User: What chemical problem does this site pose? The target is a Paenibacillus protein annotated as a nitrite reductase/ring-hydroxylating ferredoxin subunit, and the binder is a 75-residue minibinder.

Target sequence: MNDHDEHAYRIIASVDEITSFPATITIDRDPFFLVQTGEDAEGYRLVSAICPHAGGLVRQHENELICPLHFWAFDPLTGESTNVPGERLECQPVEVRDGHYTIRTNA

Starting binder: SLFFQFLEIVKEVKEFLEKLEKKSPELAKKFKKMVEKVLKVFLEEGGLKNPEKVKNLKENFEIMRKKYAKELANQ

Predicted starting complex, target first:
């Protein structure tokens, strides 16, 4: 038997459920933003909505993500802070599979 | 008062913005836009009634001024 792909995937949303980006998604009580980084099916990313500084809930403000605790701002496409050099939100890739947004579950 | 502390924070930012505008209008526009976004969040979160948020705003603007001063020097 040849090796199988050992990665498991988890459905986080249906493509039909998401009408605009960024979209808020909750996974196991943890908040995230689903963002579109390109125009093709491989251009999606899941960005943590938890600020790395003090764990505040990051909110969308126009084209920025901003934590209300210490006003750290982040680029929704890259997760990099736009006003605090060297800081970022955690990100992971999202794949579209059979009409669903999915993430790897064992990475 | 917290309001007077806030006014001083805004004054410092306006003074920096004026200096930045003279040297790089493009950077000044970006800086001003970010300041406006942060101030909107600060006010929406009741910052004028919260000493810790006033302190955090001051520190955030200090970090931002340092960032933009460094970017200006690199032009």
């Amino acid at each position: 038997m040849n090796d199988h792909d050992e990665h498991a995937y988890r459905i986080i949303a249906s493509v039909d459920e998401i009408t605009s980006f960024p979209a808020t998604i909750t996974i196991d009580r943890d908040p995230f933003f689903l963002v579109q980084t390109g125009e093709d099916a491989e251009g999606y990313r899941l960005v943590s909505a938890i600020c790395p500084h003090a764990g505040g809930l990051v909110r969308q403000h126009e084209n920025e993500l901003i934590c209300p605790l210490h006003f750290w701002a982040f680029d929704p496409l890259t997760g990099e802070s736009t006003n605090v050099p060297g800081e970022r939100l955690e990100c992971q890739p999202v794949e579209v599979r059979d009409g669903h947004y999915t993430i790897r579950t064992n990475a | 008062s917290l309001f007077f502390q806030f006014l001083e924070i805004v004054k410092e930012v306006k003074e920096f913005l004026e200096k930045l505008e003279k040297k790089s209008p493009e950077l000044a526009k970006k800086f001003k836009k970010m300041v406006e976004k942060v101030l909107k969040v600060f006010l929406e979160e009741g910052g004028l009634k919260n000493p810790e948020k006033v302190k955090n705003l001051k520190e955030n603007f200090e970090i931002m001024r340092k960032k933009y001063a460094k970017e200006l020097a690199n032009q």

Expert: The site mixes greasy side chains, charges and exposed backbone across strands and loops, so a binder must cover nonpolar surface without stranding polar groups. The target's I66, P68 and F71 lie near its charged R59 and E64, with N83 and P85 on another loop. The binder meets them with helices 2 and 3. All structures and outcomes here are computed, with a prediction of the interface deciding each comparison in place of an experiment.

User: What does V41→E/L57→F/N60→Y do to the starting binder?

Expert: It scores far below the start, with no reliable pose. Originally, the binder's V41 packs against target H61, I66, P68 and F71, while its L57 and N60 also meet F71. Burying a charge or crowding that ring could be costly, but these swaps cannot be separated.

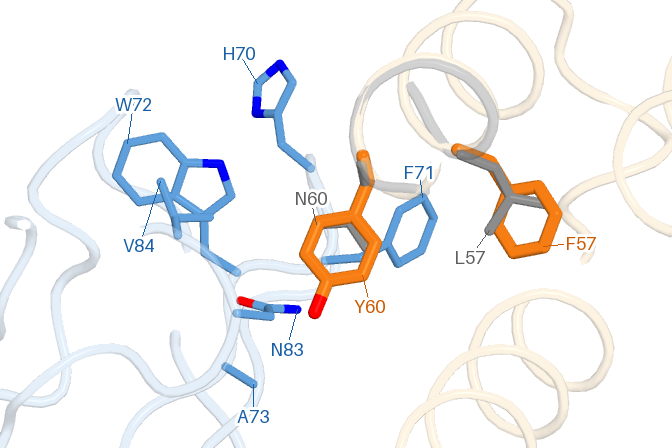
L57→F and N60→Y are overlaid on the earlier pose near target H70, F71 and N83, with old side chains gray, new ones orange and target residues blue. Only one of the repeated predictions is pictured each time, with dashes for its possible hydrogen bonds; some don't hold up in repeat predictions, and the text doesn't count them.

User: How about K37→E/E44→M/L57→I?

Expert: This variant ranks far worse and has no dependable placement. The binder's K37 forms a salt bridge with target E64, so glutamate could turn attraction into repulsion. The other swaps may contribute, since binder L57 contacts target F71 and binder E44 grazes target H61.

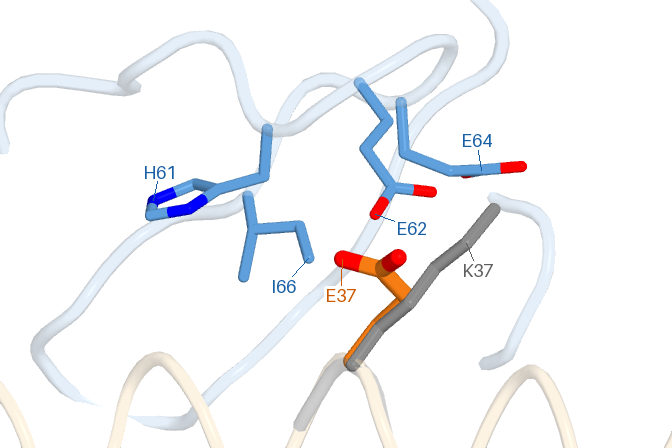
K37→E is overlaid on the earlier pose beside target H61, E62, E64 and I66.

User: And V41→D alone?

Expert: It is predicted to weaken binding greatly, leaving the pose uncertain. Valine at this helix 2 position sits against the target's I66, P68 and F71. Aspartate would probably have to shed water there without gaining a compensating partner.

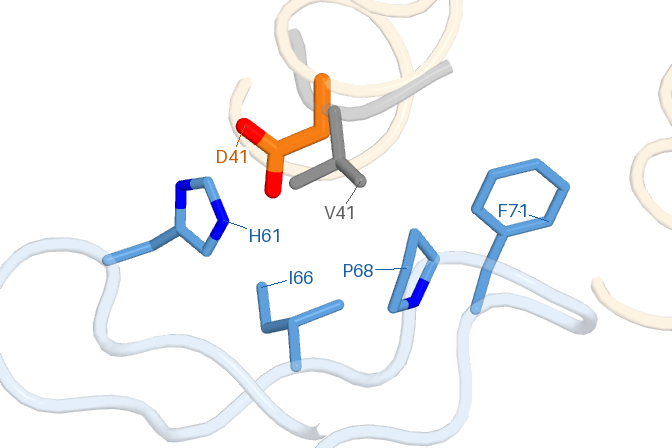
V41→D is overlaid on the earlier pose among target H61, I66, P68 and F71.

User: What about the uncharged V41→T?

Expert: It also scores far below the start, with no trustworthy pose. Threonine has nearly valine's shape but replaces a methyl with a hydroxyl. This suggests that the pocket beside target I66 and F71 needs nonpolar surface, and that avoiding charge is not enough.

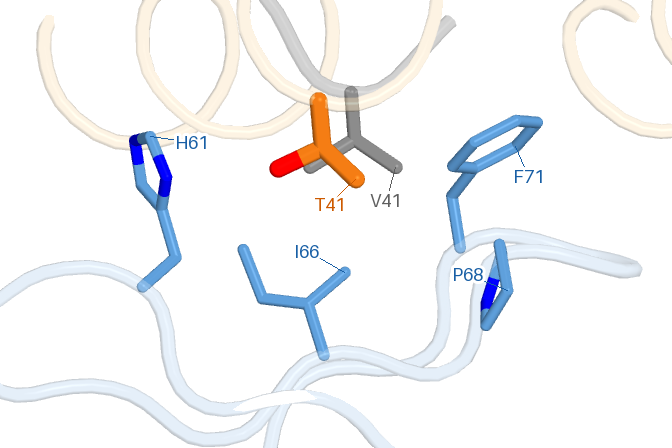
V41→T is shown with target H61, I66, P68 and F71.

User: How does K37→N/K53→V/N56→W fare?

Expert: The variant ranks far worse, and its placement is unresolved. It removes the side chains behind binder K37's salt bridge to target E64 and the hydrogen bonds from binder K53 and N56 to the backbone of target P68 and L69. Those losses or tryptophan's bulk could be responsible.

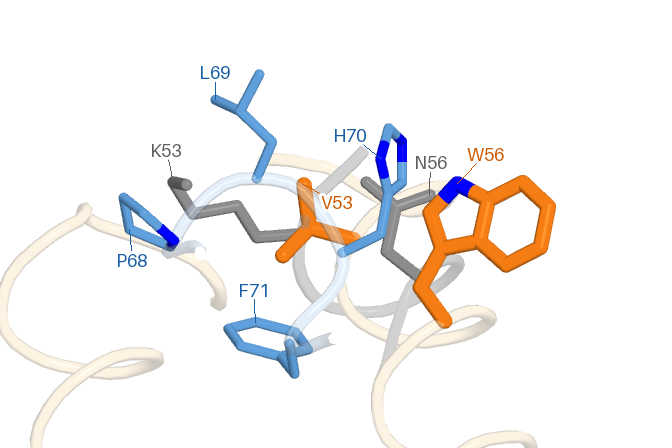
N56→W and K53→V appear beside target P68, L69, H70 and F71.

User: What happens with N60→V?

Expert: This swap is predicted to strengthen binding and gives the new working design. Asparagine on helix 3 hydrogen-bonds to the backbone of target H70 and F71 and packs against F71. Valine keeps only the packing. Those hydrogen bonds may barely repay the cost of pulling an amide out of water, making a compact hydrocarbon the better neighbor for the ring.

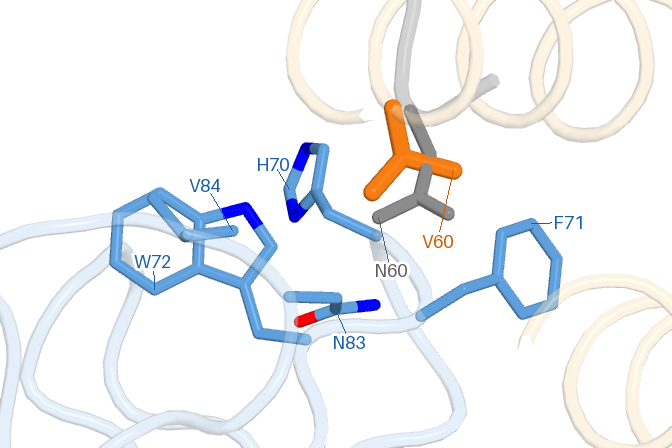
N60→V is shown near target H70, F71, W72 and N83.

User: What does adding K53→L do?

Expert: It ranks about level with the working design and is not kept. Leucine loses lysine's hydrogen bond to the target's P68 backbone, while both side chains lie against target F71. That bond appears dispensable here.

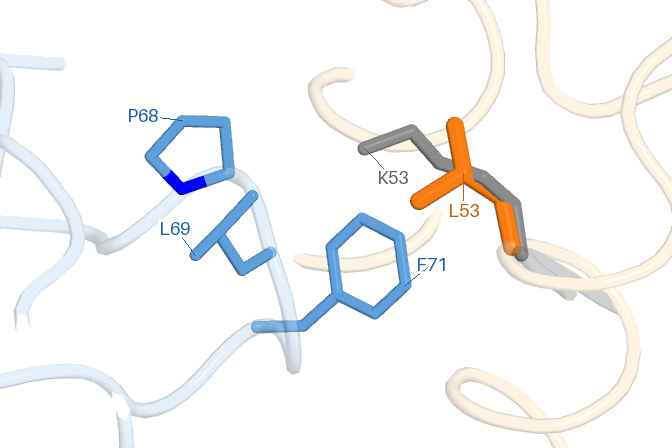
K53→L is shown with target P68, L69 and F71.

User: And M34→S/I63→G/K67→S?

Expert: The variant scores below the working design. Binder M34 covers target A73, T82 and N83, whereas serine makes a hydrogen bond to target E64. Binder I63 and K67 rest on the target's N83 to P85 stretch, and their smaller replacements only brush that loop. Elsewhere, binder K37 shifts its salt bridge from target E64 to E62, and binder V38 leaves target F71. Reduced packing is a plausible cause, though no single swap is isolated.

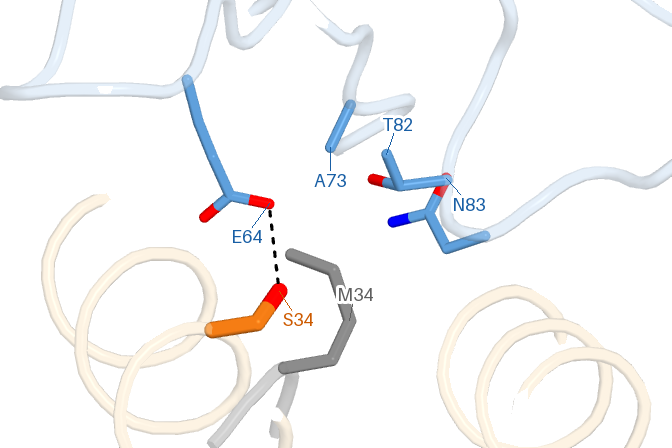
M34→S appears among target E64, A73, T82 and N83.

User: What comes of K19→E/K37→L/V38→I?

Expert: It ranks better, and all three swaps join N60→V in the working design. At binder position 37, lysine's salt bridge to target E64 and hydrogen bond to target N63 give way to leucine packing across target H61, E62, E64 and I66. Even charged residues offer carbon surface to cover. Binder I38 keeps valine's contact with target F71, while position 19 on helix 1 has no steady target contact before or after. Broader nonpolar coverage may explain the gain, but the credit belongs to the set.

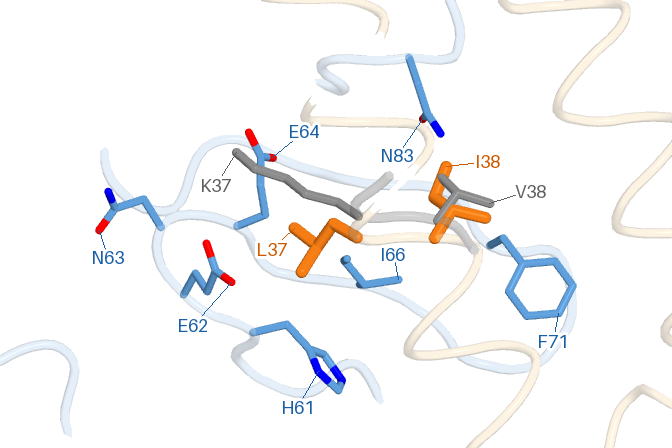
K37→L and V38→I are shown with target H61, E62, E64, I66 and F71.

User: How does F42→M/E45→D/L57→R compare?

Expert: It falls far below the working design, without a credible pose. Binder F42 and L57 both pack on target F71, so the variant removes an aromatic partner and brings a charge toward the ring. Aspartate may also be too short to preserve binder E45's salt bridge with target R59.

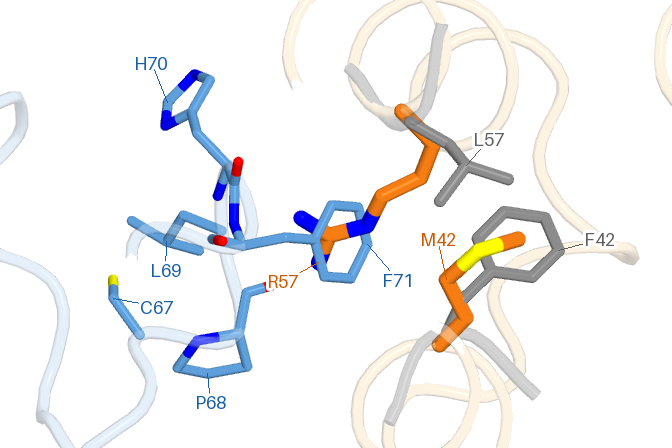
L57→R and F42→M are overlaid on the earlier pose near target P68, L69, H70 and F71.

User: What about I38→M/E45→S/K53→L?

Expert: The prediction is for much weaker binding. Binder M38 still meets target F71, and binder L53 trades the bond to target P68's backbone for packing on L69 and F71. Serine at binder position 45 loses the salt bridge to target R59 and scarcely reaches P68. Since K53→L alone made little difference earlier, suspicion falls on the lost bridge or methionine's different shape.

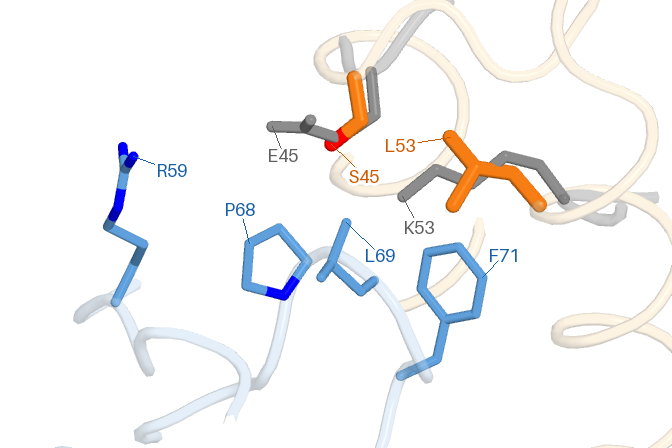
K53→L and E45→S appear with target R59, P68, L69 and F71.

User: And L37→H/V41→Y/E45→W?

Expert: This ranks far worse, with no settled pose. Rings replace the binder's L37 and V41, which both pack against target H61 and I66, and tryptophan removes the charge that pairs with target R59. Crowding along helix 2 and the missing salt bridge are both possible explanations.

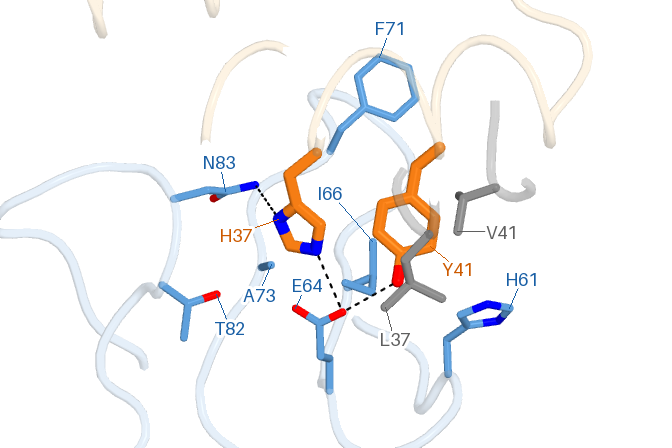
V41→Y and L37→H are shown near target H61, E64, I66 and F71.

User: What is the effect of L57→F/V60→I/I63→M?

Expert: The score is essentially unchanged, so the working design stays. Binder F57 only skims target F71, where leucine packs against it. Binder I60 keeps F71 and adds target N83, and binder M63 preserves the contact with target V84. Helix 3 seems to tolerate these nonpolar exchanges, though gains and losses could be cancelling.

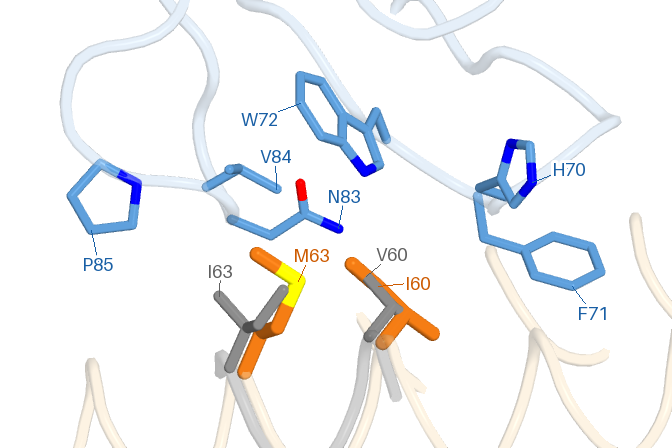
V60→I and I63→M appear beside target F71, N83, V84 and P85.

User: How does M34→W do?

Expert: It scores far below the working design. Tryptophan retains methionine's contacts with target E64 and A73 and adds T82, while binder L37 loses target E62. The contacts do not explain so large a drop. Perhaps a rigid ring fits poorly where a flexible chain can adjust.

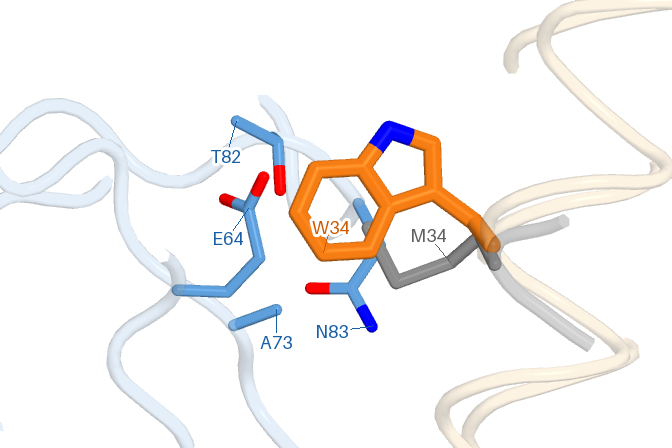
M34→W is shown with target E64, A73, T82 and N83.

User: And K53→Q?

Expert: It ranks about the same and is not carried forward. Glutamine preserves the hydrogen bond to the target's P68 backbone and adds packing on target F71. Together with the leucine result, this suggests that binder position 53 does not need a positive charge.

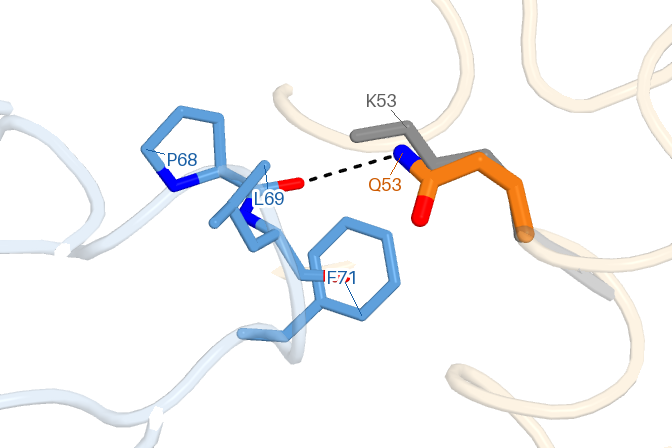
K53→Q appears beside target P68, L69 and F71.

User: What does E44→R/L57→M/M64→K give?

Expert: Predicted binding weakens sharply, and no reliable pose emerges. In the working design, binder E44 grazes target H61, binder L57 contacts target F71, and binder M64 rests on target N83. Lysine could put a poorly solvated charge against that loop, but its effect cannot be separated from the others.

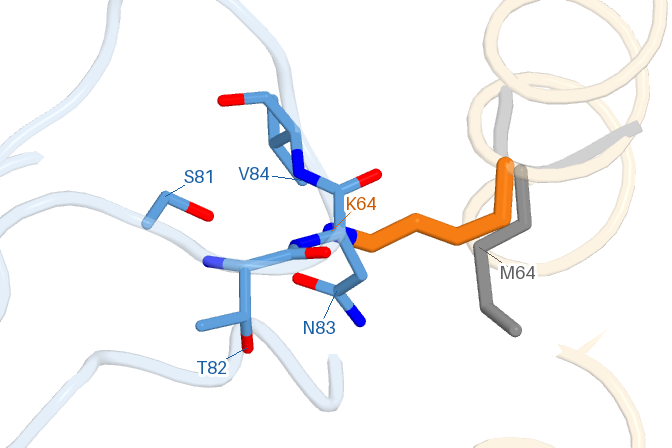
M64→K is overlaid on the earlier pose near target T82, N83 and V84.

User: How about L37→N/K53→R/K67→S?

Expert: The variant ranks far worse. Binder N37 makes only glancing contact with target H61, E62, E64 and I66, the patch that leucine covers. Binder R53 gives up the bond to target P68's backbone and lies against L69, while binder S67 keeps target P85 but loses N83. Binder M34 also moves from target E64 and A73 to T82 and N83. Looser packing along helix 2 is a reasonable, unproven explanation.

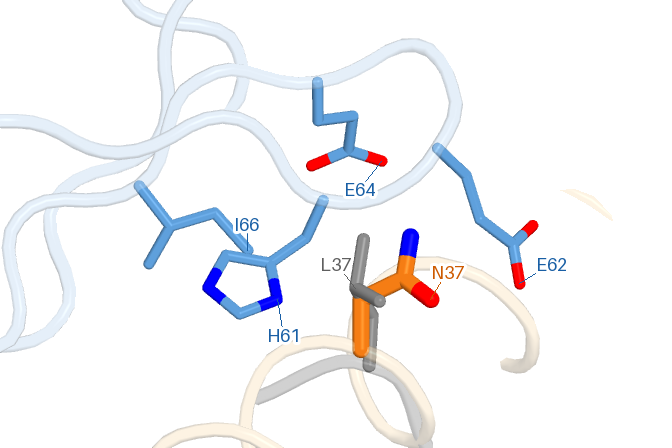
L37→N is shown with target H61, E62, E64 and I66.

User: Which design comes out best overall?

Expert: The working design carrying K19→E/K37→L/V38→I/N60→V. It ranks far better than the start and has a confidently predicted interface.

Final binder: SLFFQFLEIVKEVKEFLEELEKKSPELAKKFKKMVELILKVFLEEGGLKNPEKVKNLKEVFEIMRKKYAKELANQ

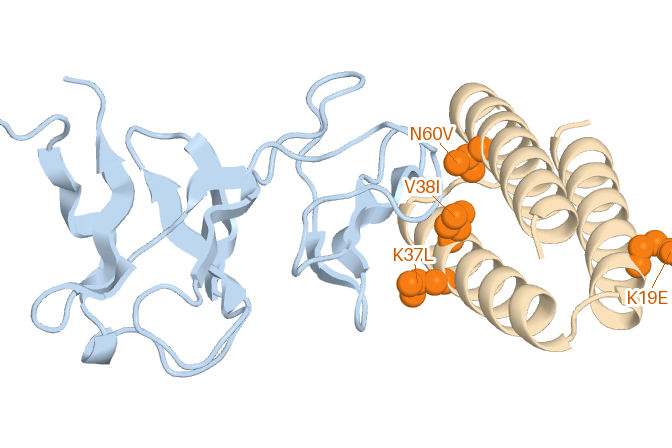
The final complex shows the target in pale blue, the binder in pale orange and the side chains that differ from the start as orange spheres.

User: So what does this target want from a binder?

Expert: The predictions favor close nonpolar packing around target F71, supplied by binder I38, V41, F42, L57 and V60. The clearest evidence supports valine at 41, where aspartate and even threonine score far lower, and valine over asparagine at 60. Leucine at binder position 37 extends the coverage across target H61, E62, E64 and I66, although its benefit is seen only alongside other swaps.

Around that core, the predictions favor flexible methionine over tryptophan at binder position 34. The best design also keeps binder E45 paired with target R59, binder N56 bonded to the backbone of target L69, and binder I63, M64 and K67 against the target's N83 to P85 loop, none of which is tested alone. Binder position 53 is more permissive, accepting lysine, leucine or glutamine.

The changes to avoid, by these predictions, are polar groups at binder position 41 and a bulky ring at 34. Combined swaps also caution against removing E45's reach or charge and against trimming the side chains that cover the target's loops.